Reading an antibody interface with ribonuclease St

The surface this antibody Fv covers on guanyl-specific ribonuclease St, from Saccharopolyspora erythraea, is made almost entirely of loops. It is rich in acidic side chains, with arginines and aromatic rings among them.

Target sequence: EAPCGDTSGFEQVRLADLPPEATDTYELIEKGGPYPYPEDGTVFENREGILPDCAEGYYHEYTVKTPSGDDRGARRFVVGDGGEYFYTEDHYESFRLTIVN

Starting design: VH: EVQLLESGGGLVQPGGSLRLSCAASGFTVSQYLISWVRQAPGKGLEWVSSIKRKGGKIYYADSVKGRFTISRDNSKNTLYLQMNSLRAEDTAVYYCARSLQEGDGSPDNEDVWGQGTTVTVSS VL: QAVLTQPASLSASPGASASLTCTLRSGINVQYFFIYWYQQKPGSPPQYLLRYYSDHVKQQGSGVPSRFSGSKDASANAGILLISGLQSEDEADYYCMIWLRSSEVFGGGTKLTVL

Modelled complex:
Amino acid sequence: EAPCGDTSGFEQVRLADLPPEATDTYELIEKGGPYPYPEDGTVFENREGILPDCAEGYYHEYTVKTPSGDDRGARRFVVGDGGEYFYTEDHYESFRLTIVN
Amino acid sequence: EVQLLESGGGLVQPGGSLRLSCAASGFTVSQYLISWVRQAPGKGLEWVSSIKRKGGKIYYADSVKGRFTISRDNSKNTLYLQMNSLRAEDTAVYYCARSLQEGDGSPDNEDVWGQGTTVTVSS
Amino acid sequence: QAVLTQPASLSASPGASASLTCTLRSGINVQYFFIYWYQQKPGSPPQYLLRYYSDHVKQQGSGVPSRFSGSKDASANAGILLISGLQSEDEADYYCMIWLRSSEVFGGGTKLTVL
């Protein structure tokens, strides 16, 4: 496992290159909510060990809306205490590191 | 209906080997994190091993590392636990358990346990 | 020190309430965990009851009566399973569990007796 904060193993993607709903979610996270789903802002347990190995409570998950869906869909940000934004569009199976400029 | 059925348990001498199977129905085994959890007679639950959805990193309890191997055959929708170098302390009922999906609040998103298969390690 | 500590036994009368505690080891804070609860009756596999993170983020297992509920006691660093309106069928072993990194960690279990 990569140590906590080591993002060097992740493909990077610019926020502007993600679906526009990712920017909406990013802005909600930066202002502290309110969030559209009760699960938003809850701890992400990293049970599969895909993200760098950090202390419990370091990662929190947030929904990135899929416009045509009735449910939460598969798009998420997982945000670390160090300010990392990990984006998934496959329900936590893989992540890219989001670069905000 | 979601079900898990363990098999392959039995009596084996110390140092022997067994392969347990966990046949899944009502869901696709490769889409879930699935664990083996054991319970020694009169004791509590002890996590043994987990395999994740993509078949990437596999996790083992320290007590079984190097002796047990978890694997998955997606074409048979079945999980396996190969147990080598068995010891008396491995005697237990072995359960396979499907973990609920993280980040999913649906009412039907819940842990599901099999009925268990008994392994007895005795001379 | 065990990661999760549960009292070994608890007794309560029919119709009363039982409060089963699951205390996390010093250095890990209950605030950051989903607390998972399982019931096991003699001769049967464990059955999932519920998980609790907060009053807004929790989930009851399918078919689990509403008299079972989860909570947390932050001052005690503990998850709590509350069983109200106790019935004789609630006599069972109860386990708590957390995910600690990529490992499942179970408490030692509480045997609940309904007298």

All structures and effects on binding described here are computed predictions, not laboratory measurements. Numbering runs sequentially along each chain. Binder residues are marked VH or VL, and the others belong to the target. Each mutation is made on the template, the best design so far.

1. Problem: VL Arg101 forms salt bridges with target Asp53 and Glu56 and hydrogen bonds to the Cys54 backbone. Would changing VL Arg101 to Asn improve our binder? Solution: No, the predicted change is a lateral one, and the template stays. Asparagine only grazes Asp53 and Cys54, while VH Leu33 and VH Lys52 pick up packing elsewhere. The salt bridges seem dispensable, or else compensated.

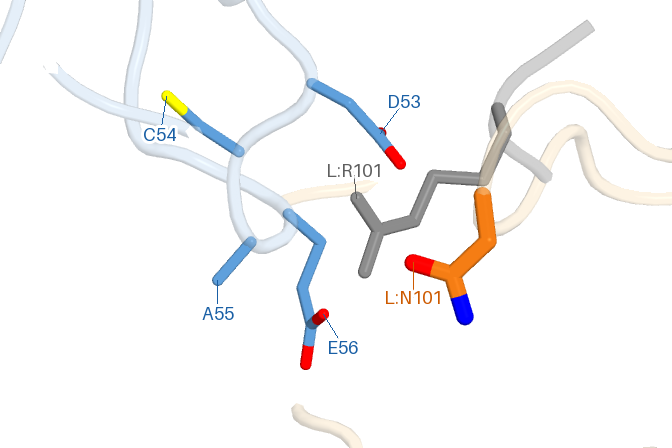
VL Arg101 to Asn, with the old side chain gray, the new one orange and target Asp53, Cys54, Ala55 and Glu56 blue. The close-ups each come from a single predicted structure, whose polar contacts are dashed; only those that persist from model to model count as bonds in the text.

2. Problem: VH Gln101 lightly brushes target Arg47 and His91. In which direction does VH Gln101 to Glu shift affinity? Solution: In neither; predicted affinity is about the same, so the template stands. Glutamate hydrogen bonds to Arg47 through its own backbone, which suggests that the added charge finds little to do.

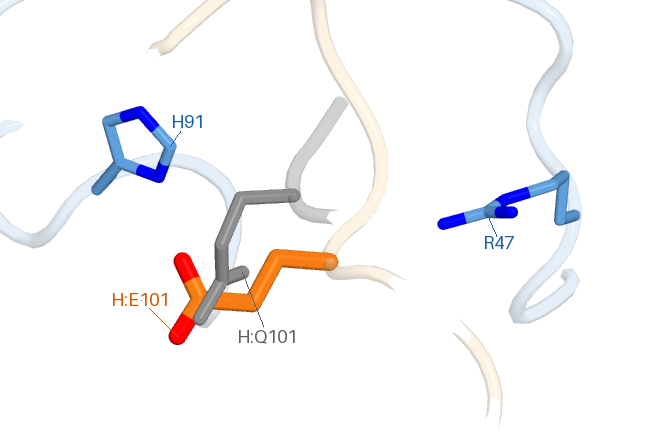
VH Gln101 to Glu, beside target Arg47 and His91.

3. Problem: VH Arg53 lies against target Glu48 and Glu93, forms salt bridges with them, and hydrogen bonds to the backbones of His91 and Tyr92. What is your call on VH Arg53 to Gly: keep, cut or indifferent? Solution: Cut; predicted binding worsens. No reliable pose emerges, so we cannot inspect new contacts. Glycine presumably gives up the link that arginine makes between separate target loops.

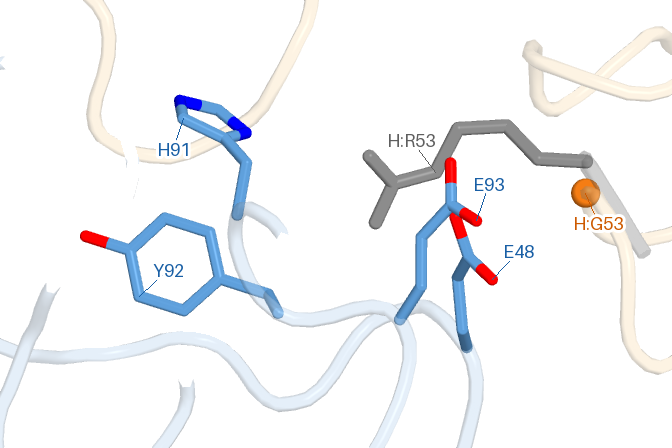
VH Arg53 to Gly, with target Glu48, His91, Tyr92 and Glu93.

4. Problem: Return to VL Arg101 and its bonds to target Asp53, Cys54 and Glu56. How does VL Arg101 to Met change affinity? Solution: The prediction is that it probably falls, so arginine stays. The binder cannot be placed with confidence. Since uncharged asparagine is tolerated, lost charge alone is a poor explanation; a hydrophobic side chain may be ill suited to this polar patch.

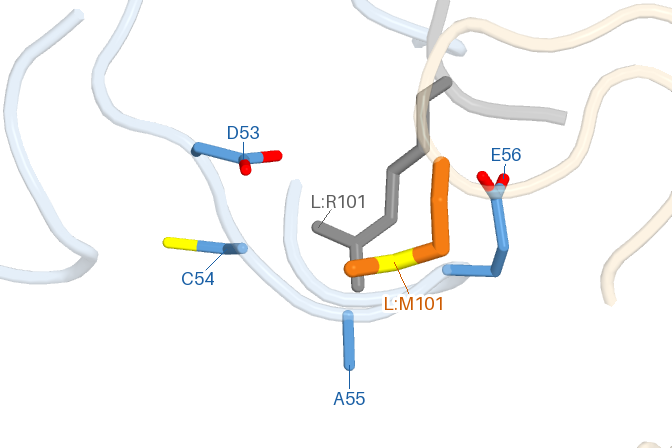
VL Arg101 to Met, near target Asp53, Cys54, Ala55 and Glu56.

5. Problem: VH Lys54 rests against target Glu93. Is the binder worse than the template after VH Lys54 to Arg? Solution: No, it is predicted to bind about the same, and lysine remains. Arginine makes a salt bridge with Glu93, but VH Lys57 loses its bridge to Glu1. Gain and loss may cancel.

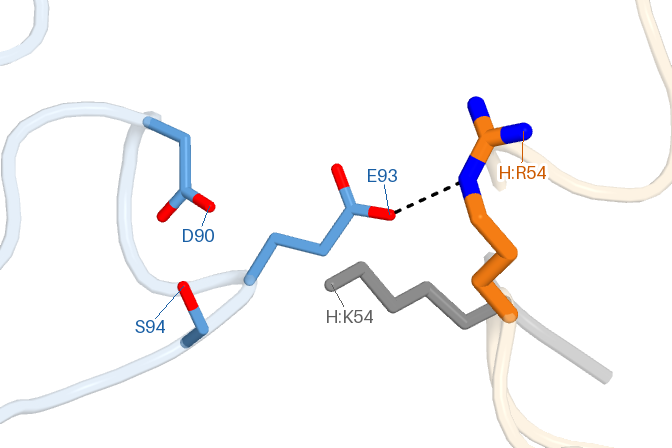
VH Lys54 to Arg, with target Asp90, Glu93 and Ser94.

6. Problem: VH Gly103, in CDR-H3, hydrogen bonds through its backbone to target Arg72. Would swapping the template for the VH Gly103 to Ala design be an improvement? Solution: No, it is a large predicted setback, and we retain glycine. There is no trustworthy pose to examine. The added methyl group may lack room, or the loop may need backbone angles that only glycine adopts easily.

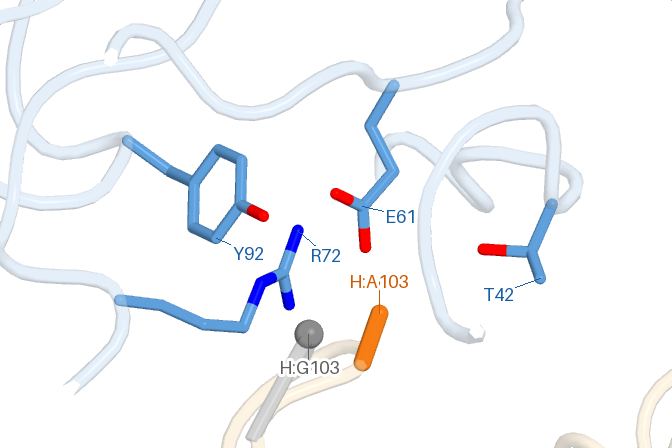
VH Gly103 to Ala, amid target Thr42, Glu61, Arg72 and Tyr92.

7. Problem: VL Phe33, in CDR-L1, leans on target Glu56. Which way does VL Phe33 to His move affinity? Solution: Upward; affinity is predicted to rise, and this design becomes the template. Histidine makes only slight contact with Glu45 and Glu56. Elsewhere, VL Tyr36 moves its hydrogen bond from Glu45 to Arg47, and VH Glu102 gains packing against Asn46. A smaller, polar ring plausibly suits the neighbouring carboxylates better than a phenyl ring does.

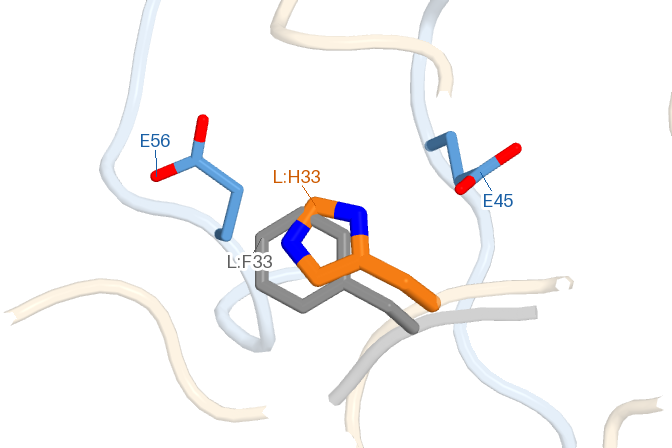
VL Phe33 to His, beside target Glu45 and Glu56.

8. Problem: VH Leu33, in CDR-H1, has no consistent contact with the target. Is VH Leu33 to Val one to keep, to cut or to shrug at? Solution: Keep; modelled binding improves, and valine joins the template. Although shorter, it packs against target Glu48. Its compact, branched shape may let that part of the target settle more snugly.

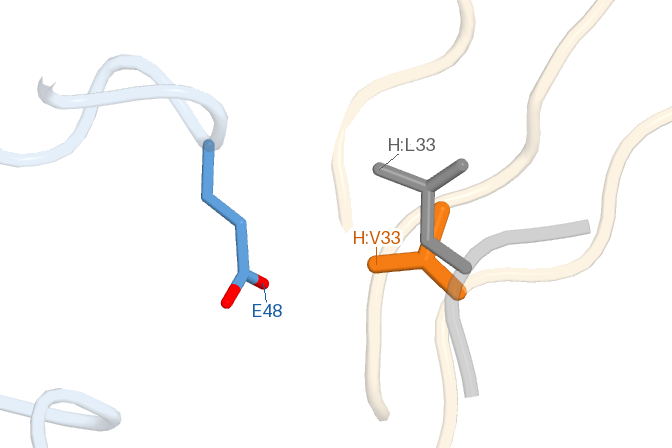
VH Leu33 to Val, next to target Glu48.

9. Problem: VL Phe34, in CDR-L1, sits against target Thr42. What does VL Phe34 to Tyr do to affinity? Solution: It probably raises it, by the prediction, and we carry tyrosine forward. The new ring merely skims Thr42, Val43 and Glu45, while VH Arg53 gains packing against Glu48. A hydroxyl may suit these partly polar surroundings, but the contacts do not clearly explain the gain.

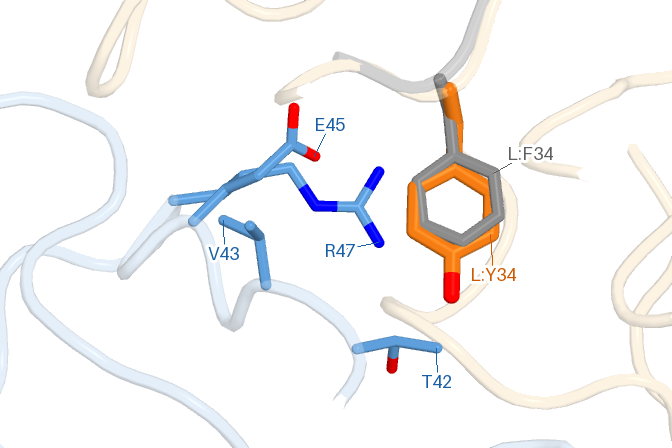
VL Phe34 to Tyr, with target Thr42, Val43, Glu45 and Arg47.

10. Problem: VH Lys52 lies along target Glu48 and hydrogen bonds to its backbone. Does VH Lys52 to Leu leave us with a worse binder? Solution: Yes, it is predicted to bind worse, so lysine stays. Leucine still touches Glu48, but its side chain cannot make the hydrogen bond. VH Val33 and VH Arg53 also lose their packing there. New contacts elsewhere apparently fail to make up for the looser hold on Glu48.

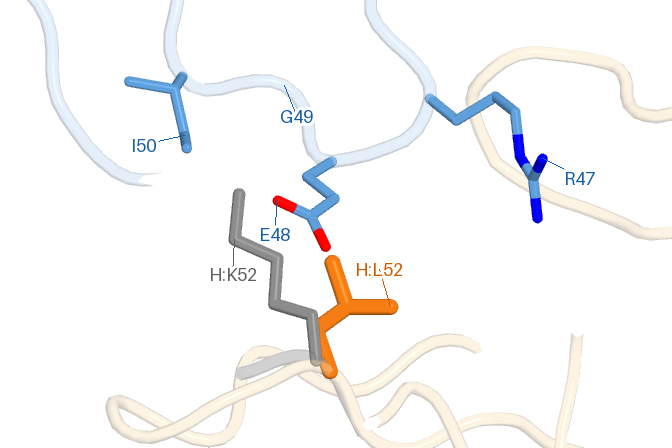
VH Lys52 to Leu, alongside target Arg47, Glu48, Gly49 and Ile50.

11. Problem: In the current template, VH Lys54 still rests on target Glu93. Would VH Lys54 to Arg improve the binder in this setting? Solution: No, the computed result is a sideways step, and the template is unchanged. Arginine keeps the packing and adds a salt bridge to Glu93, while VH Glu102 loses its bridge to Arg47. Again this looks like an even trade.

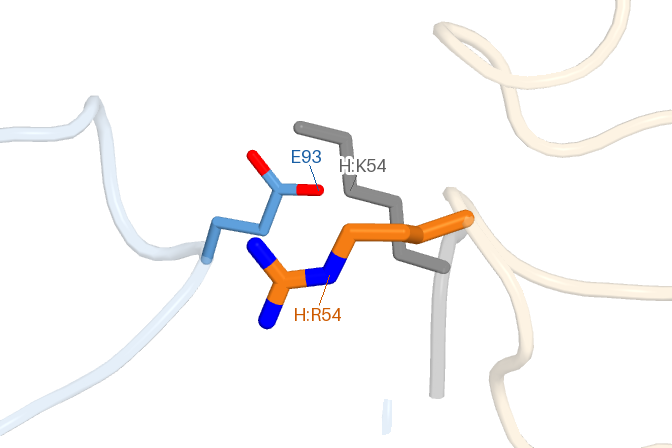
VH Lys54 to Arg, beside target Glu93.

12. Problem: VH Leu100, in CDR-H3, scarcely reaches target Arg47. Can you predict the direction of the affinity shift for VH Leu100 to Trp? Solution: Neither up nor down; affinity is expected to hold, and we stay with leucine. Tryptophan is just as marginal against Arg47, so its bulk seems to add no useful packing.

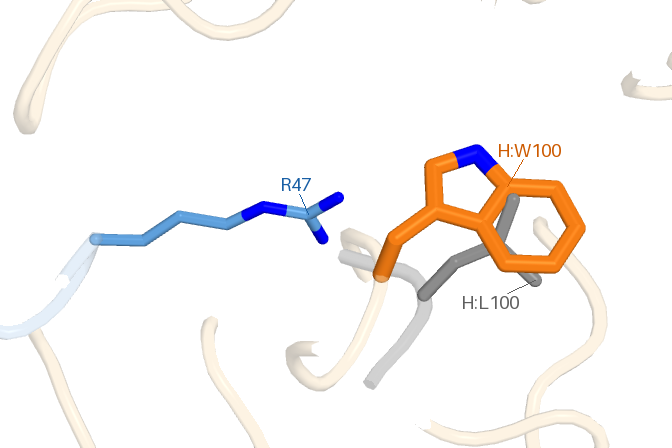
VH Leu100 to Trp, near target Arg47.

13. Problem: Take the same leucine, with its glancing contact to target Arg47. What is your call on VH Leu100 to Glu: keep, cut or indifferent? Solution: Indifferent; predicted binding is flat, and the template stands. Glutamate finds no lasting partner, not even Arg47. The pose shifts, with VH Lys52 replacing VH Arg53 in the salt bridge to Glu48. As with tryptophan, the side chain here appears to contribute little directly.

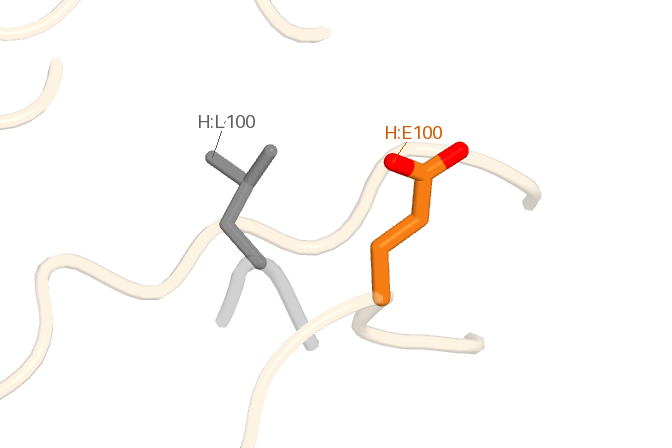
VH Leu100 to Glu, with the old binder laid onto the new pose and no target residue near enough to draw.

14. Problem: VL Trp99, in CDR-L3, presses against target Arg47. How does VL Trp99 to Tyr change affinity? Solution: It probably leaves it unchanged, according to the prediction, so tryptophan remains. Tyrosine also packs against Arg47, though VH Tyr59 loses its hydrogen bonds to Glu1 and Glu48. Aromatic rings pair well with arginine, and either ring seems adequate.

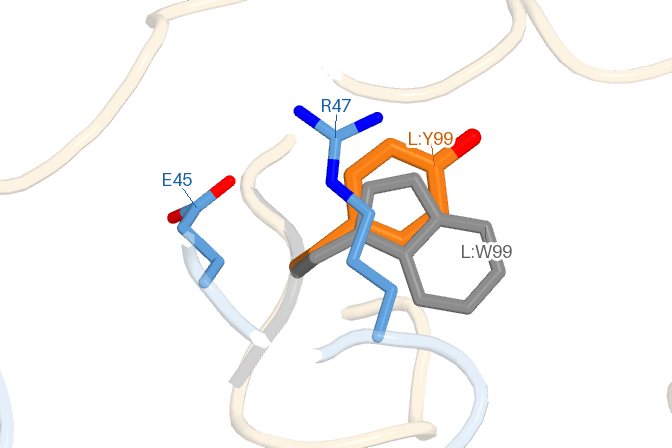
VL Trp99 to Tyr, with target Glu45 and Arg47.

15. Problem: VL Arg101 now has a salt bridge to target Asp53 and a hydrogen bond to the Cys54 backbone. Is the binder worse than this template after VL Arg101 to Asn? Solution: No, modelled binding is about the same, and the template holds. Asparagine brushes Asn46, Arg47 and Asp53, and the backbone of VL Tyr34 gains a hydrogen bond to Glu45. Once more, a neutral polar residue appears sufficient.

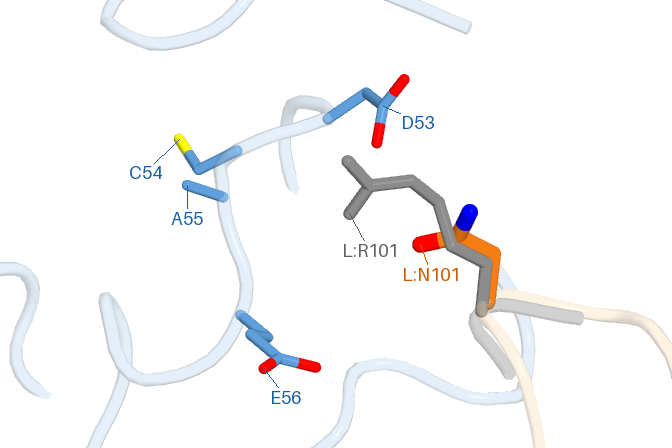
VL Arg101 to Asn, near target Asp53, Cys54, Ala55 and Glu56.

16. Problem: VH Arg53 now packs against target Glu48 and Glu93, forms a salt bridge with Glu48, and bonds to the His91 and Tyr92 backbones. Would trading the template for VH Arg53 to Gly help? Solution: No, it is a predicted setback, and arginine stays. Glycine makes no stable contact, and the binder moves so that VH Lys52 pairs with Glu48 and Glu93. That apparently cannot replace arginine's network, and it brings VH Glu102 near the like charge of Glu93.

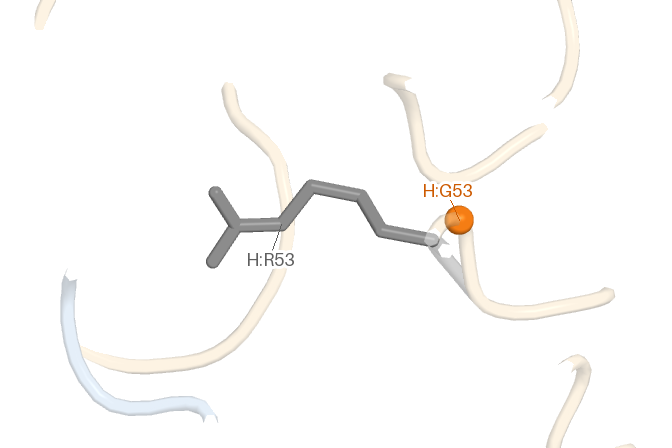
VH Arg53 to Gly, with the old binder superimposed on the new pose and no target residue close enough to show.

17. Problem: In the current template, VL His33 hydrogen bonds to target Glu45 and Glu56. In which direction does VL His33 to Lys shift affinity? Solution: Downward; affinity is predicted to drop, so we keep histidine. Lysine does form salt bridges with those glutamates, but the pose changes. VH Val33 and VH Arg53 lose their packing against Glu48, and VH Lys52 takes over the salt bridge there. The local attraction seems to cost a better fit elsewhere.

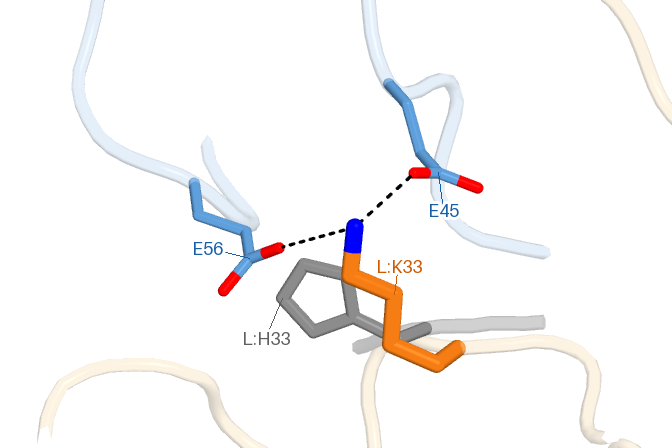
VL His33 to Lys, beside target Glu45 and Glu56.

The best design overall is design 9, which combines VL Phe33 to His, VH Leu33 to Val and VL Phe34 to Tyr. It is predicted to bind far better than the start, and its interface is modelled with confidence.

Final design: VH: EVQLLESGGGLVQPGGSLRLSCAASGFTVSQYVISWVRQAPGKGLEWVSSIKRKGGKIYYADSVKGRFTISRDNSKNTLYLQMNSLRAEDTAVYYCARSLQEGDGSPDNEDVWGQGTTVTVSS VL: QAVLTQPASLSASPGASASLTCTLRSGINVQYHYIYWYQQKPGSPPQYLLRYYSDHVKQQGSGVPSRFSGSKDASANAGILLISGLQSEDEADYYCMIWLRSSEVFGGGTKLTVL

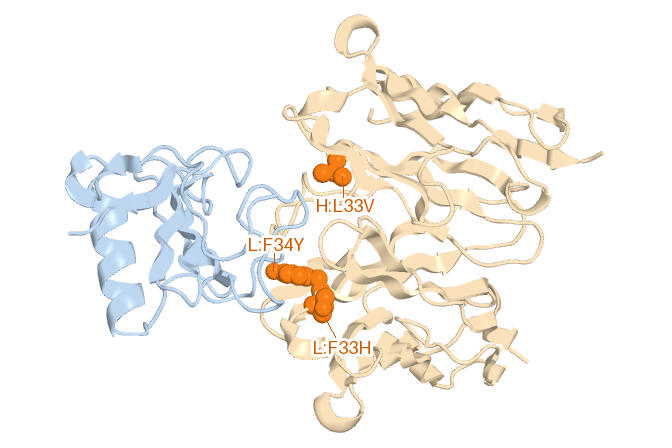
The whole final complex, with the target pale blue, the binder pale orange and the side chains that differ from the start as orange spheres.

What, then, does this target want from a binder? The predictions favor a close hold on target Arg47 and Glu48. Around Glu48, that means a compact valine at VH 33 and long, basic hydrogen bond donors at VH 52 and 53, with VH Arg53 also reaching the backbones of target His91 and Tyr92. Target Arg47 is met by acidic VH Glu102, by VL Tyr36 and by an aromatic ring at VL 99, either tryptophan or tyrosine. In CDR-L1 the predictions prefer polar rings, histidine at VL 33 and tyrosine at VL 34, to phenylalanine. Glycine is strongly favored over alanine at VH 103.

There is latitude at VH 54, 100 and 101 among the residues tried, and VL 101 accepts arginine or asparagine. The predictions argue against removing the side chain of VH Arg53, enlarging VH Gly103, or placing hydrophobic residues at VH 52 or VL 101. Nor do they reward a salt bridge for its own sake: even on this acidic surface, arginine at VH 54 brings no predicted gain, and lysine at VL 33 brings a predicted loss.